# Side-chain replacements in a minibinder against a Pseudomonas carrier domain-containing protein

Target, from a Pseudomonas carrier domain-containing protein: MCSATAAALQTQVMNDVLGLCARLLKVTQEQLHAGQNFFALGGSSLQALQLCALLEQRHPQLCGEDGIDLTLIVGTATLGEFVDALLQGAVGRPVGAISEGEL

Starting minibinder, 91 residues: SREALEEALRILLRKKRVVHPHVEEWNKRLREAAQVLVDAKASGASEEKVEEARRRIIETIKIMLKFDVGEIKIDIGIRRVRRRLAELAAQ

Here is the predicted structure of the unmutated complex.
């Protein structure tokens, strides 16, 4: 299997997360990177809910029936870990129960 | 009455002045709690220390959301009173 496709998806989701964080925190995206923490950057709890809601709109395939779990952004130390958790959830998520793409 | 609405507005504005600094304080505490998690993960701390850091962030968010919701309710109240005062001025 081509690792470039998996890396491209990870990169796309990471870029979208960085862009949304930049919008919410009112900084340029160039000031942000995967090693940072949303709350350590000054993000509020309301902005974290906004981030999750915006990501659900852009990437509905990454969330379950109840949307993106807020505990993912709370429980991960970096935005990179947050993106990895989102992608891990999507791979194992049963929303595509009739889908053949599970682990 | 107009006087009652003006007194209500003064009370709401006073409440906002009291609540807003709490929002700022709890944002600072959230930032600090998040840094504890970042540091624990970076240093390879035990899973128990990492879990404690996560729990502290969750507790901080619960408190901060209360102040955020409270400030929103105050803002809604101010808008409602101002609208009623404008309606009375148009009579």
């Amino acid at each position: 299997m081509c690792s470039a496709t998996a890396a491209a998806l990870q990169t796309q989701v990471m870029n979208d997360v960085l862009g949304l964080c930049a919008r919410l925190l009112k900084v340029t995206q160039e000031q942000l990177h995967a090693g940072q923490n949303f709350f350590a950057l000054g993000g509020s709890s309301l902005q974290a809910l906004q981030l999750c809601a915006l990501l659900e709109q852009r990437h509905p395939q990454l969330c379950g029936e109840d949307g993106i779990d807020l505990t993912l952004i709370v429980g991960t130390a970096t935005l990179g870990e947050f993106v990895d958790a989102l992608l891990q959830g999507a791979v194992g998520r049963p929303v595509g129960a009739i889908s053949e793409g599970e682990l | 009455s107009r006087e009652a609405l003006e007194e209500a507005l003064r009370i709401l504005l006073r409440k906002k002045r009291v609540v807003h600094p709490h929002v700022e304080e709890w944002n600072k505490r959230l930032r600090e709690a998040a840094q504890v998690l970042v540091d624990a993960k970076a240093s390879g701390a035990s899973e128990e220390k990492v879990e404690e850091a996560r729990r502290r962030i969750i507790e901080t968010i619960k408190i901060m959301l209360k102040f955020d919701v409270g400030e929103i309710k105050i803002d809604i109240g101010i808008r409602r009173v101002r609208r009623r005062l404008a309606e009375l001025a148009a009579q």

The site on the target combined helices and loops. On one side, Asn37, Phe39 and Ala40 led through a Gly42-Gly43-Ser44 loop into a helix bearing Ser45, Leu46 and Leu49. On the other, helical Leu70, Thr71, Val74 and Gly75 led to a loop containing Thr76 and Ala77, followed by Glu81. The binder positions considered here lay in helix 1 (27 to 41) and helix 2 (54 to 72).

All structures and binding outcomes below were predictions, with no experimental measurements behind them. Each mutant was made from, and compared with, the best design so far, called the baseline.

1. For M64A, the model expected binding to rise sharply. With Met64 in helix 2, the starting design could not be placed reliably on the target. With Ala64 it adopted a defined pose, in which the new residue only grazed target Ser45. Since alanine contributed so little contact, the likely benefit was the removal of bulk that had prevented a close approach. M64A became the baseline.

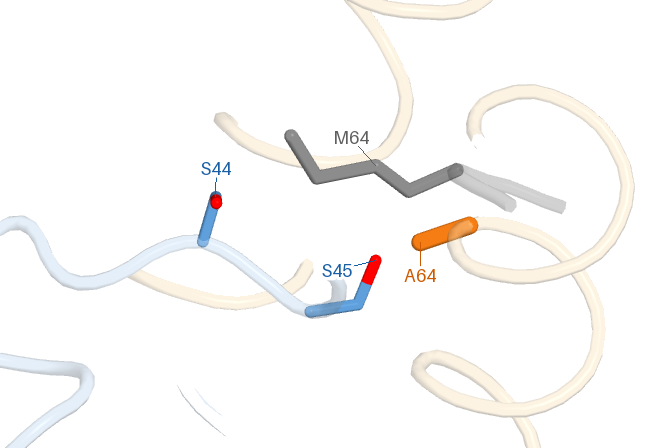
M64A beside target Ser44 and Ser45, with the old side chain in gray, the new one in orange and target residues in blue. Dashes in these pictures mark polar contacts in a single prediction; the discussion ignores those that don't recur across predictions.

2. The predicted outcome of V38I was no real change in binding. Valine and isoleucine at this helix 1 position both rested against target Asn37, so the extra methylene group found no new partner. Elsewhere, binder Leu65 lost contact with target Leu49, without evident cost. The baseline kept Val38.

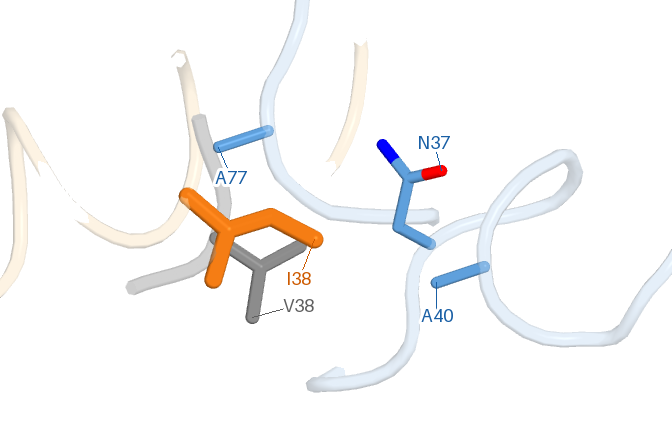
V38I with target Asn37, Ala40 and Ala77.

3. Against the baseline, the R54E mutant lost on predicted affinity. Binder Arg54, in helix 2, had lain against target Gly75 and hydrogen-bonded to its backbone, whereas glutamate scarcely reached that residue. A carboxylate cannot donate a hydrogen bond to a backbone carbonyl as arginine can, which plausibly explained the loss. Arg54 was retained.

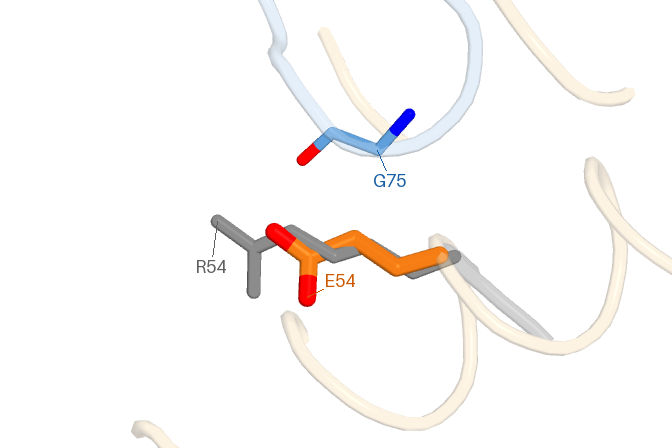
R54E next to target Gly75.

4. For K41T/L65F, the model expected binding to hold. In binder helix 1, Thr41 preserved the contact with target Ala77 but gave up the lysine's salt bridge to target Glu81. In helix 2, Phe65 reached target Leu46 as well as Ser45 and Leu49. Meanwhile, binder Asn27 and Leu30 lost contacts around target Ser44 and Ser45. Gains and losses may have cancelled, and neither replacement was kept.

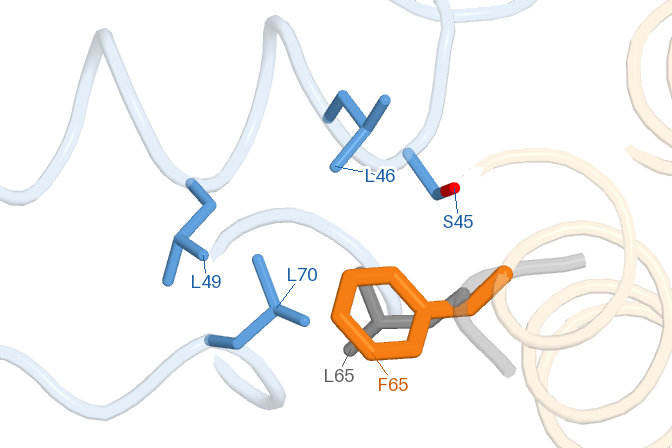
L65F among target Ser45, Leu46, Leu49 and Leu70.

5. The computed outcome of G70E was essentially unchanged binding. Neither glycine nor glutamate at this helix 2 position made a lasting contact with the target. Glutamate generally suits a helix better than glycine does, but no advantage was apparent here, and the baseline stood.

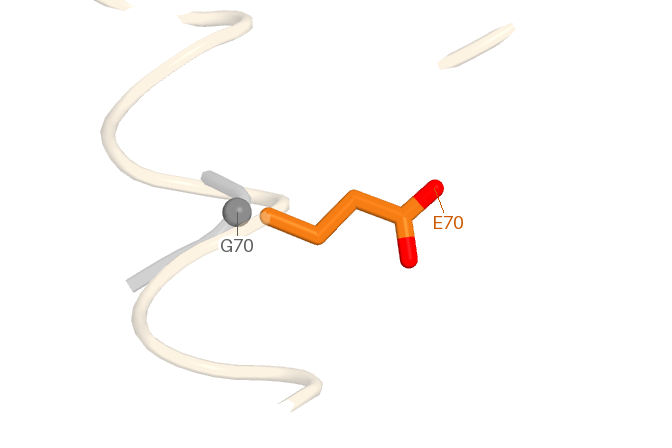
G70E, with no target residue near enough to be drawn.

6. Against the baseline, the I57A mutant won on predicted affinity by a wide margin. Binder Ile57, in helix 2, had pressed against target Val74, which alanine only brushed. New contacts appeared elsewhere, however: binder Leu37 met target Gly75 and Thr76, and binder Ile58 met target Thr71. The isoleucine had probably acted as a wedge, making its own contact at the expense of its neighbours. I57A joined M64A in the baseline.

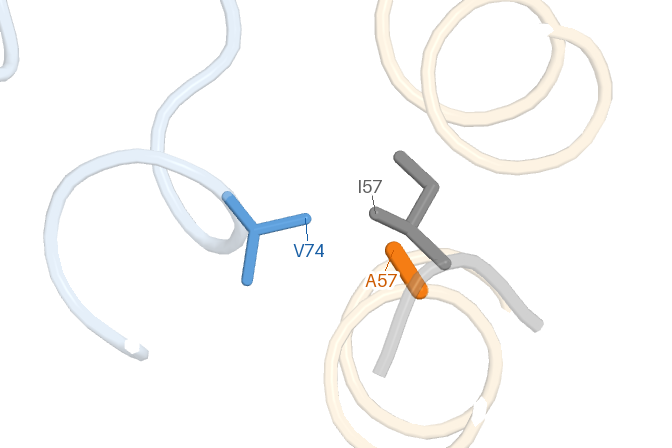
I57A opposite target Val74.

7. For R54Q/L65I, binding was expected to stay about level. Binder Gln54 reproduced the arginine's packing and backbone hydrogen bond at target Gly75, suggesting that a donor with enough reach mattered more than a positive charge. Further along helix 2, Ile65 still touched target Ser45 and Leu49, although its backbone no longer hydrogen-bonded to Ser45. The pair was not carried forward.

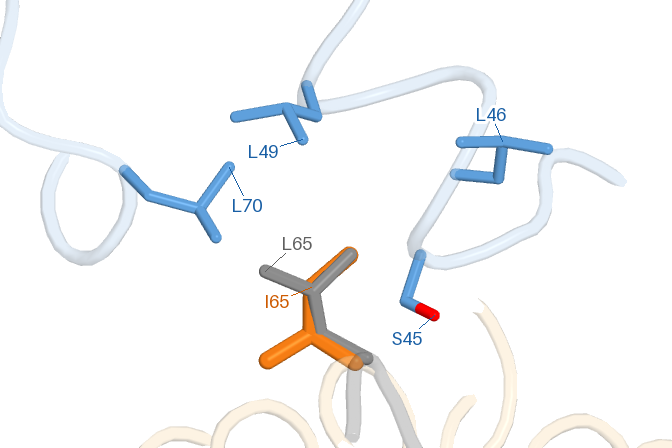
L65I with target Ser45, Leu46, Leu49 and Leu70.

8. The predicted outcome of A34R was a large loss of binding. Binder Ala34, in helix 1, had sat against target Phe39, and with arginine there the model found no dependable arrangement of the complex. A space suited to a methyl group beside an aromatic ring probably could not accommodate a long, charged side chain. Ala34 stayed.

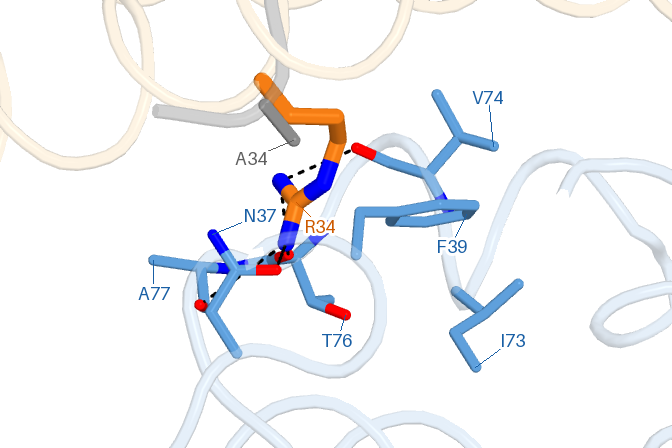
A34R with target Phe39 and nearby residues, including Asn37, Val74 and Ala77.

9. Against the baseline, the L37Y/I72H mutant won on modelled affinity. In binder helix 1, Tyr37 maintained the leucine's contacts with target Gly75, Thr76 and Ala77 and added a hydrogen bond to the Gly75 backbone. In helix 2, His72 lay against target Leu46, as isoleucine had. The added hydrogen bond was an attractive explanation, but neither replacement was tested alone, so the credit belonged to the pair. Both entered the baseline.

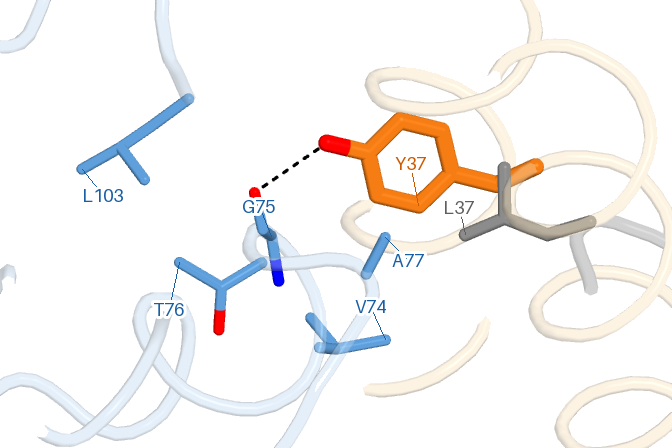
L37Y with target Val74, Gly75, Thr76, Ala77 and Leu103.

10. For N27Y, the model expected binding to fall. Binder Asn27, in helix 1, had touched target Ser44 and hydrogen-bonded to both the backbone and the side chain of target Ser45. Tyrosine still met Ser44 but bonded to the backbone of target Gly42 instead. The compact amide apparently suited the start of the target helix, and the new loop contact did not make up for it. Asn27 was kept.

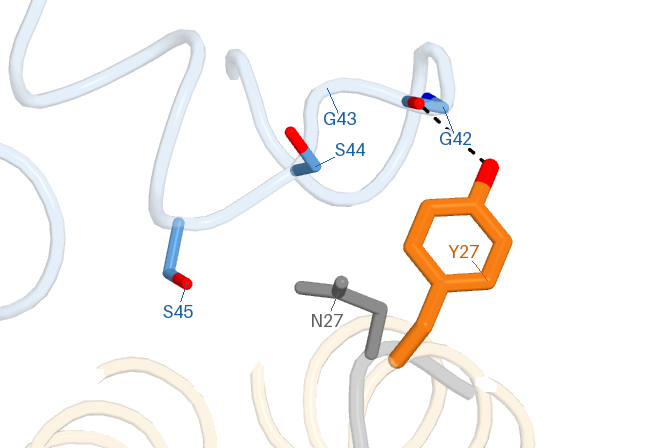
N27Y beside target Gly42, Gly43, Ser44 and Ser45.

11. The computed outcome of R54V was a loss of binding. Valine made only a glancing contact with target Gly75 and no hydrogen bond, and binder Ile58, one turn along helix 2, lost its packing against target Val74 and Gly75. Together with the glutamate and glutamine mutants, this pointed to a need for a long hydrogen-bond donor at position 54. The baseline was unchanged.

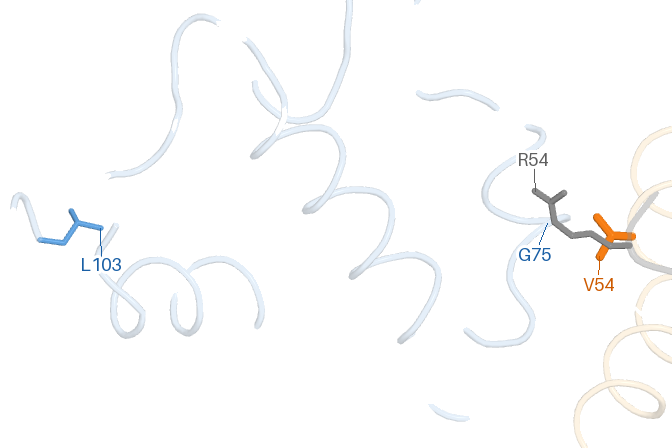
R54V with target Gly75 and Leu103.

12. Against the baseline, the K41M mutant lost on predicted affinity. In helix 1, methionine exchanged the lysine's salt bridge to target Glu81 for packing against target Ala77. The charge pair therefore seemed useful. Its removal had been tolerated in K41T/L65F, but that mutant carried a second replacement and came from an earlier baseline, either of which might have hidden the cost. Binder Lys41 remained.

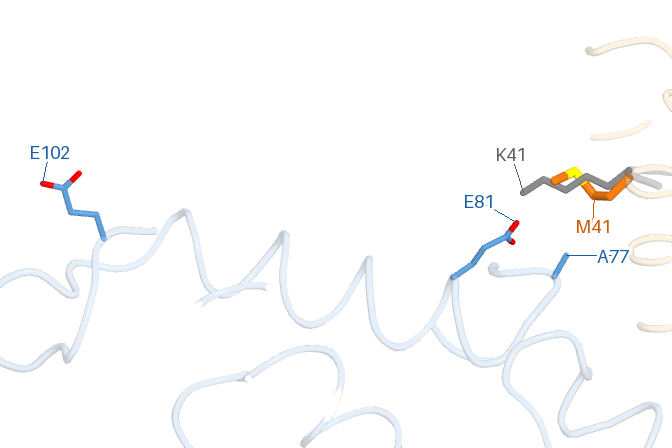
K41M with target Ala77, Glu81 and Glu102.

13. For Y37L/L65H, the model expected binding to fall steeply. Restoring binder Leu37 removed the hydrogen bond to target Gly75 and the contact with target Thr76. Binder His65 still met target Leu49 and Leu70 but parted from target Ser45, to which binder Asn27 and Ala64 also lost hydrogen bonds. Binder Ile58 drew away from Gly75 as well. A polar ring may have fitted poorly among the leucines, but with both sides of the site disturbed, the loss could not be assigned to either replacement. Both were discarded.

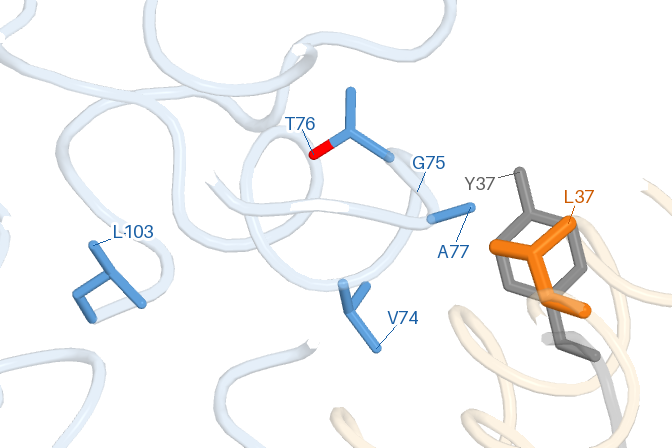
Y37L with target Val74, Gly75, Thr76, Ala77 and Leu103.

14. The predicted outcome of R31H/D68M was a severe loss of binding. In helix 1, binder Arg31 had lain across target Phe39 and Gly42. In helix 2, binder Asp68 had hydrogen-bonded to target Ser45 and to the backbone of target Leu46, against which it also packed. The mutant had no reliable pose. Methionine could not supply the aspartate's hydrogen bonds, a plausible cause, although the histidine may have contributed. Neither was adopted.

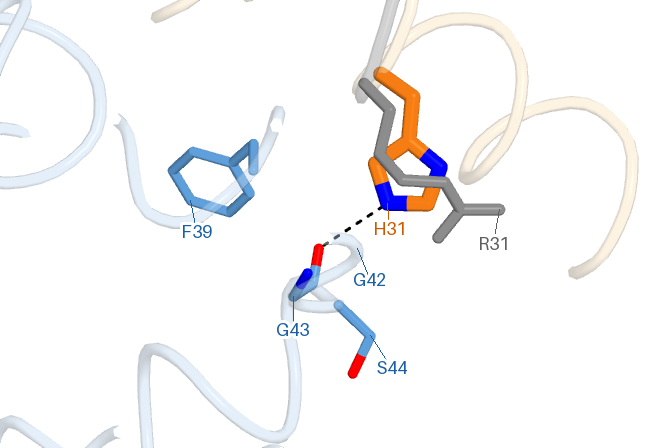
R31H with target Phe39, Gly42, Gly43 and Ser44.

15. Against the baseline, the A57Y mutant lost heavily on computed affinity. Where alanine had only skimmed target Val74, binder Tyr57 packed against target Phe39 and Val74 and hydrogen-bonded to target Asn37. The binder shifted, however. Despite some new contacts elsewhere, its Asn27 lost the hydrogen bonds to target Ser45, and its Leu30 lost packing there. As with isoleucine, bulk at position 57 seemed to buy local contact at the price of overall fit. Ala57 was retained.

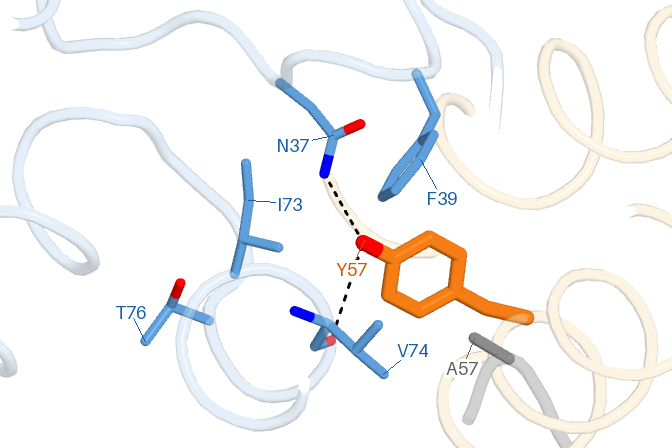
A57Y among target Asn37, Phe39, Ile73, Val74 and Thr76.

16. For A64L/D68R, binding was expected to drop sharply. In the baseline, the backbone of binder Ala64 hydrogen-bonded to target Ser45, while binder Asp68, a turn further along helix 2, engaged target Ser45 and Leu46. The mutant could not be positioned with confidence. Leucine returned bulk to a place where methionine had been unfavorable, and arginine both enlarged position 68 and reversed its charge. Either might have sufficed, and both were dropped.

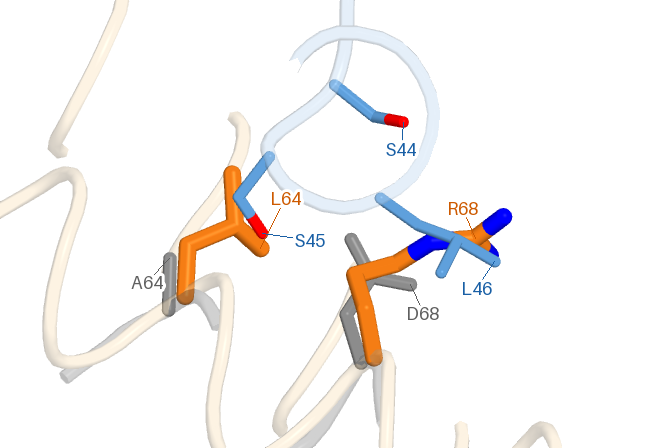
A64L/D68R laid onto the baseline pose, with target Ser44, Ser45 and Leu46.

17. The modelled outcome of R31M was no appreciable change in binding. Methionine in helix 1 kept the contact with target Phe39 and touched target Ala40 in place of Gly42. This suggested that binder Arg31 served mainly as a long packing surface and that its charge was dispensable. With nothing gained, the baseline kept arginine.

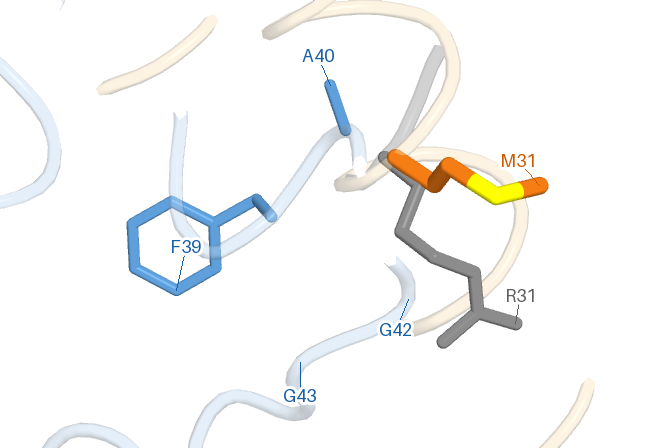
R31M with target Phe39, Ala40, Gly42 and Gly43.

18. Against the baseline, the D68N mutant lost on predicted affinity. Binder Asn68 still hydrogen-bonded to target Ser45 and touched target Leu46, but the bond to the Leu46 backbone disappeared. Binder Asn27 also lost its hydrogen bonds to Ser45, and binder Arg31 its contact with target Gly42. Because asparagine and aspartate are nearly equal in size, the result implicated the carboxylate, a group well suited to the free backbone NH groups at the start of a helix. Asp68 stayed.

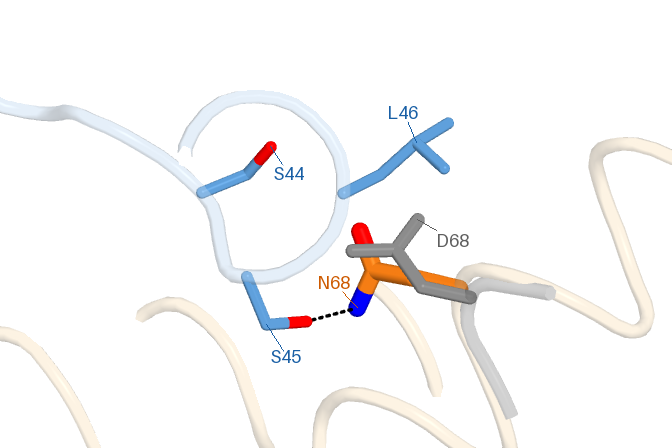
D68N beside target Ser44, Ser45 and Leu46.

The best design overall was mutant 9, which carried L37Y/I57A/M64A/I72H relative to the start. It was predicted to bind far better than the starting design, and its interface was modelled with confidence.

Final sequence: SREALEEALRILLRKKRVVHPHVEEWNKRLREAAQVYVDAKASGASEEKVEEARRRAIETIKIALKFDVGEHKIDIGIRRVRRRLAELAAQ

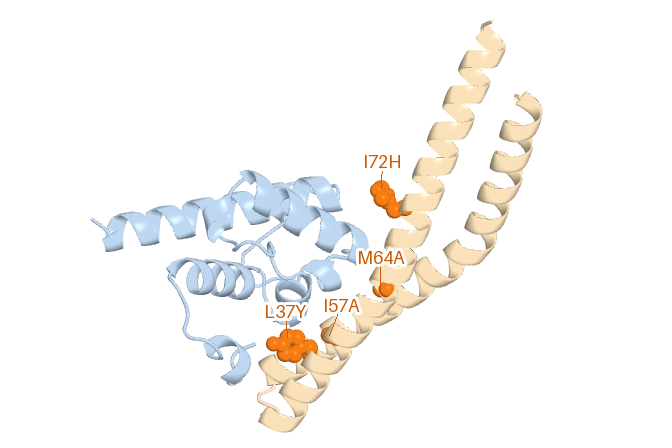
The final complex, with the target in pale blue, the binder in pale orange and the side chains that differ from the start as orange spheres.

Taken together, the predictions favored a close-fitting nonpolar centre with polar anchors on either side. Binder Leu30, Ala34, Ile58, Ile61 and Leu65 covered the surface formed by target Phe39, Leu49, Leu70 and Val74, although positions 30, 58 and 61 were never varied. Position 31 accepted arginine or methionine against target Phe39. Position 65, varied only in double mutants, appeared to tolerate other large nonpolar residues.

At target Ser45 and Leu46, the favored binder residues were Asn27 and Asp68, with His72 packing alongside. At target Gly75, the model preferred a long hydrogen-bond donor at binder position 54, together with binder Tyr37, whose benefit was seen only alongside His72. Binder Lys41 supplied the partner for target Glu81.

The predictions argued against giving up these polar contacts for extra packing and, most consistently, against bulk at binder positions 34, 57 and 64. Alanine was favored at all three, probably because it let both helices settle close enough for the other side chains to reach their partners.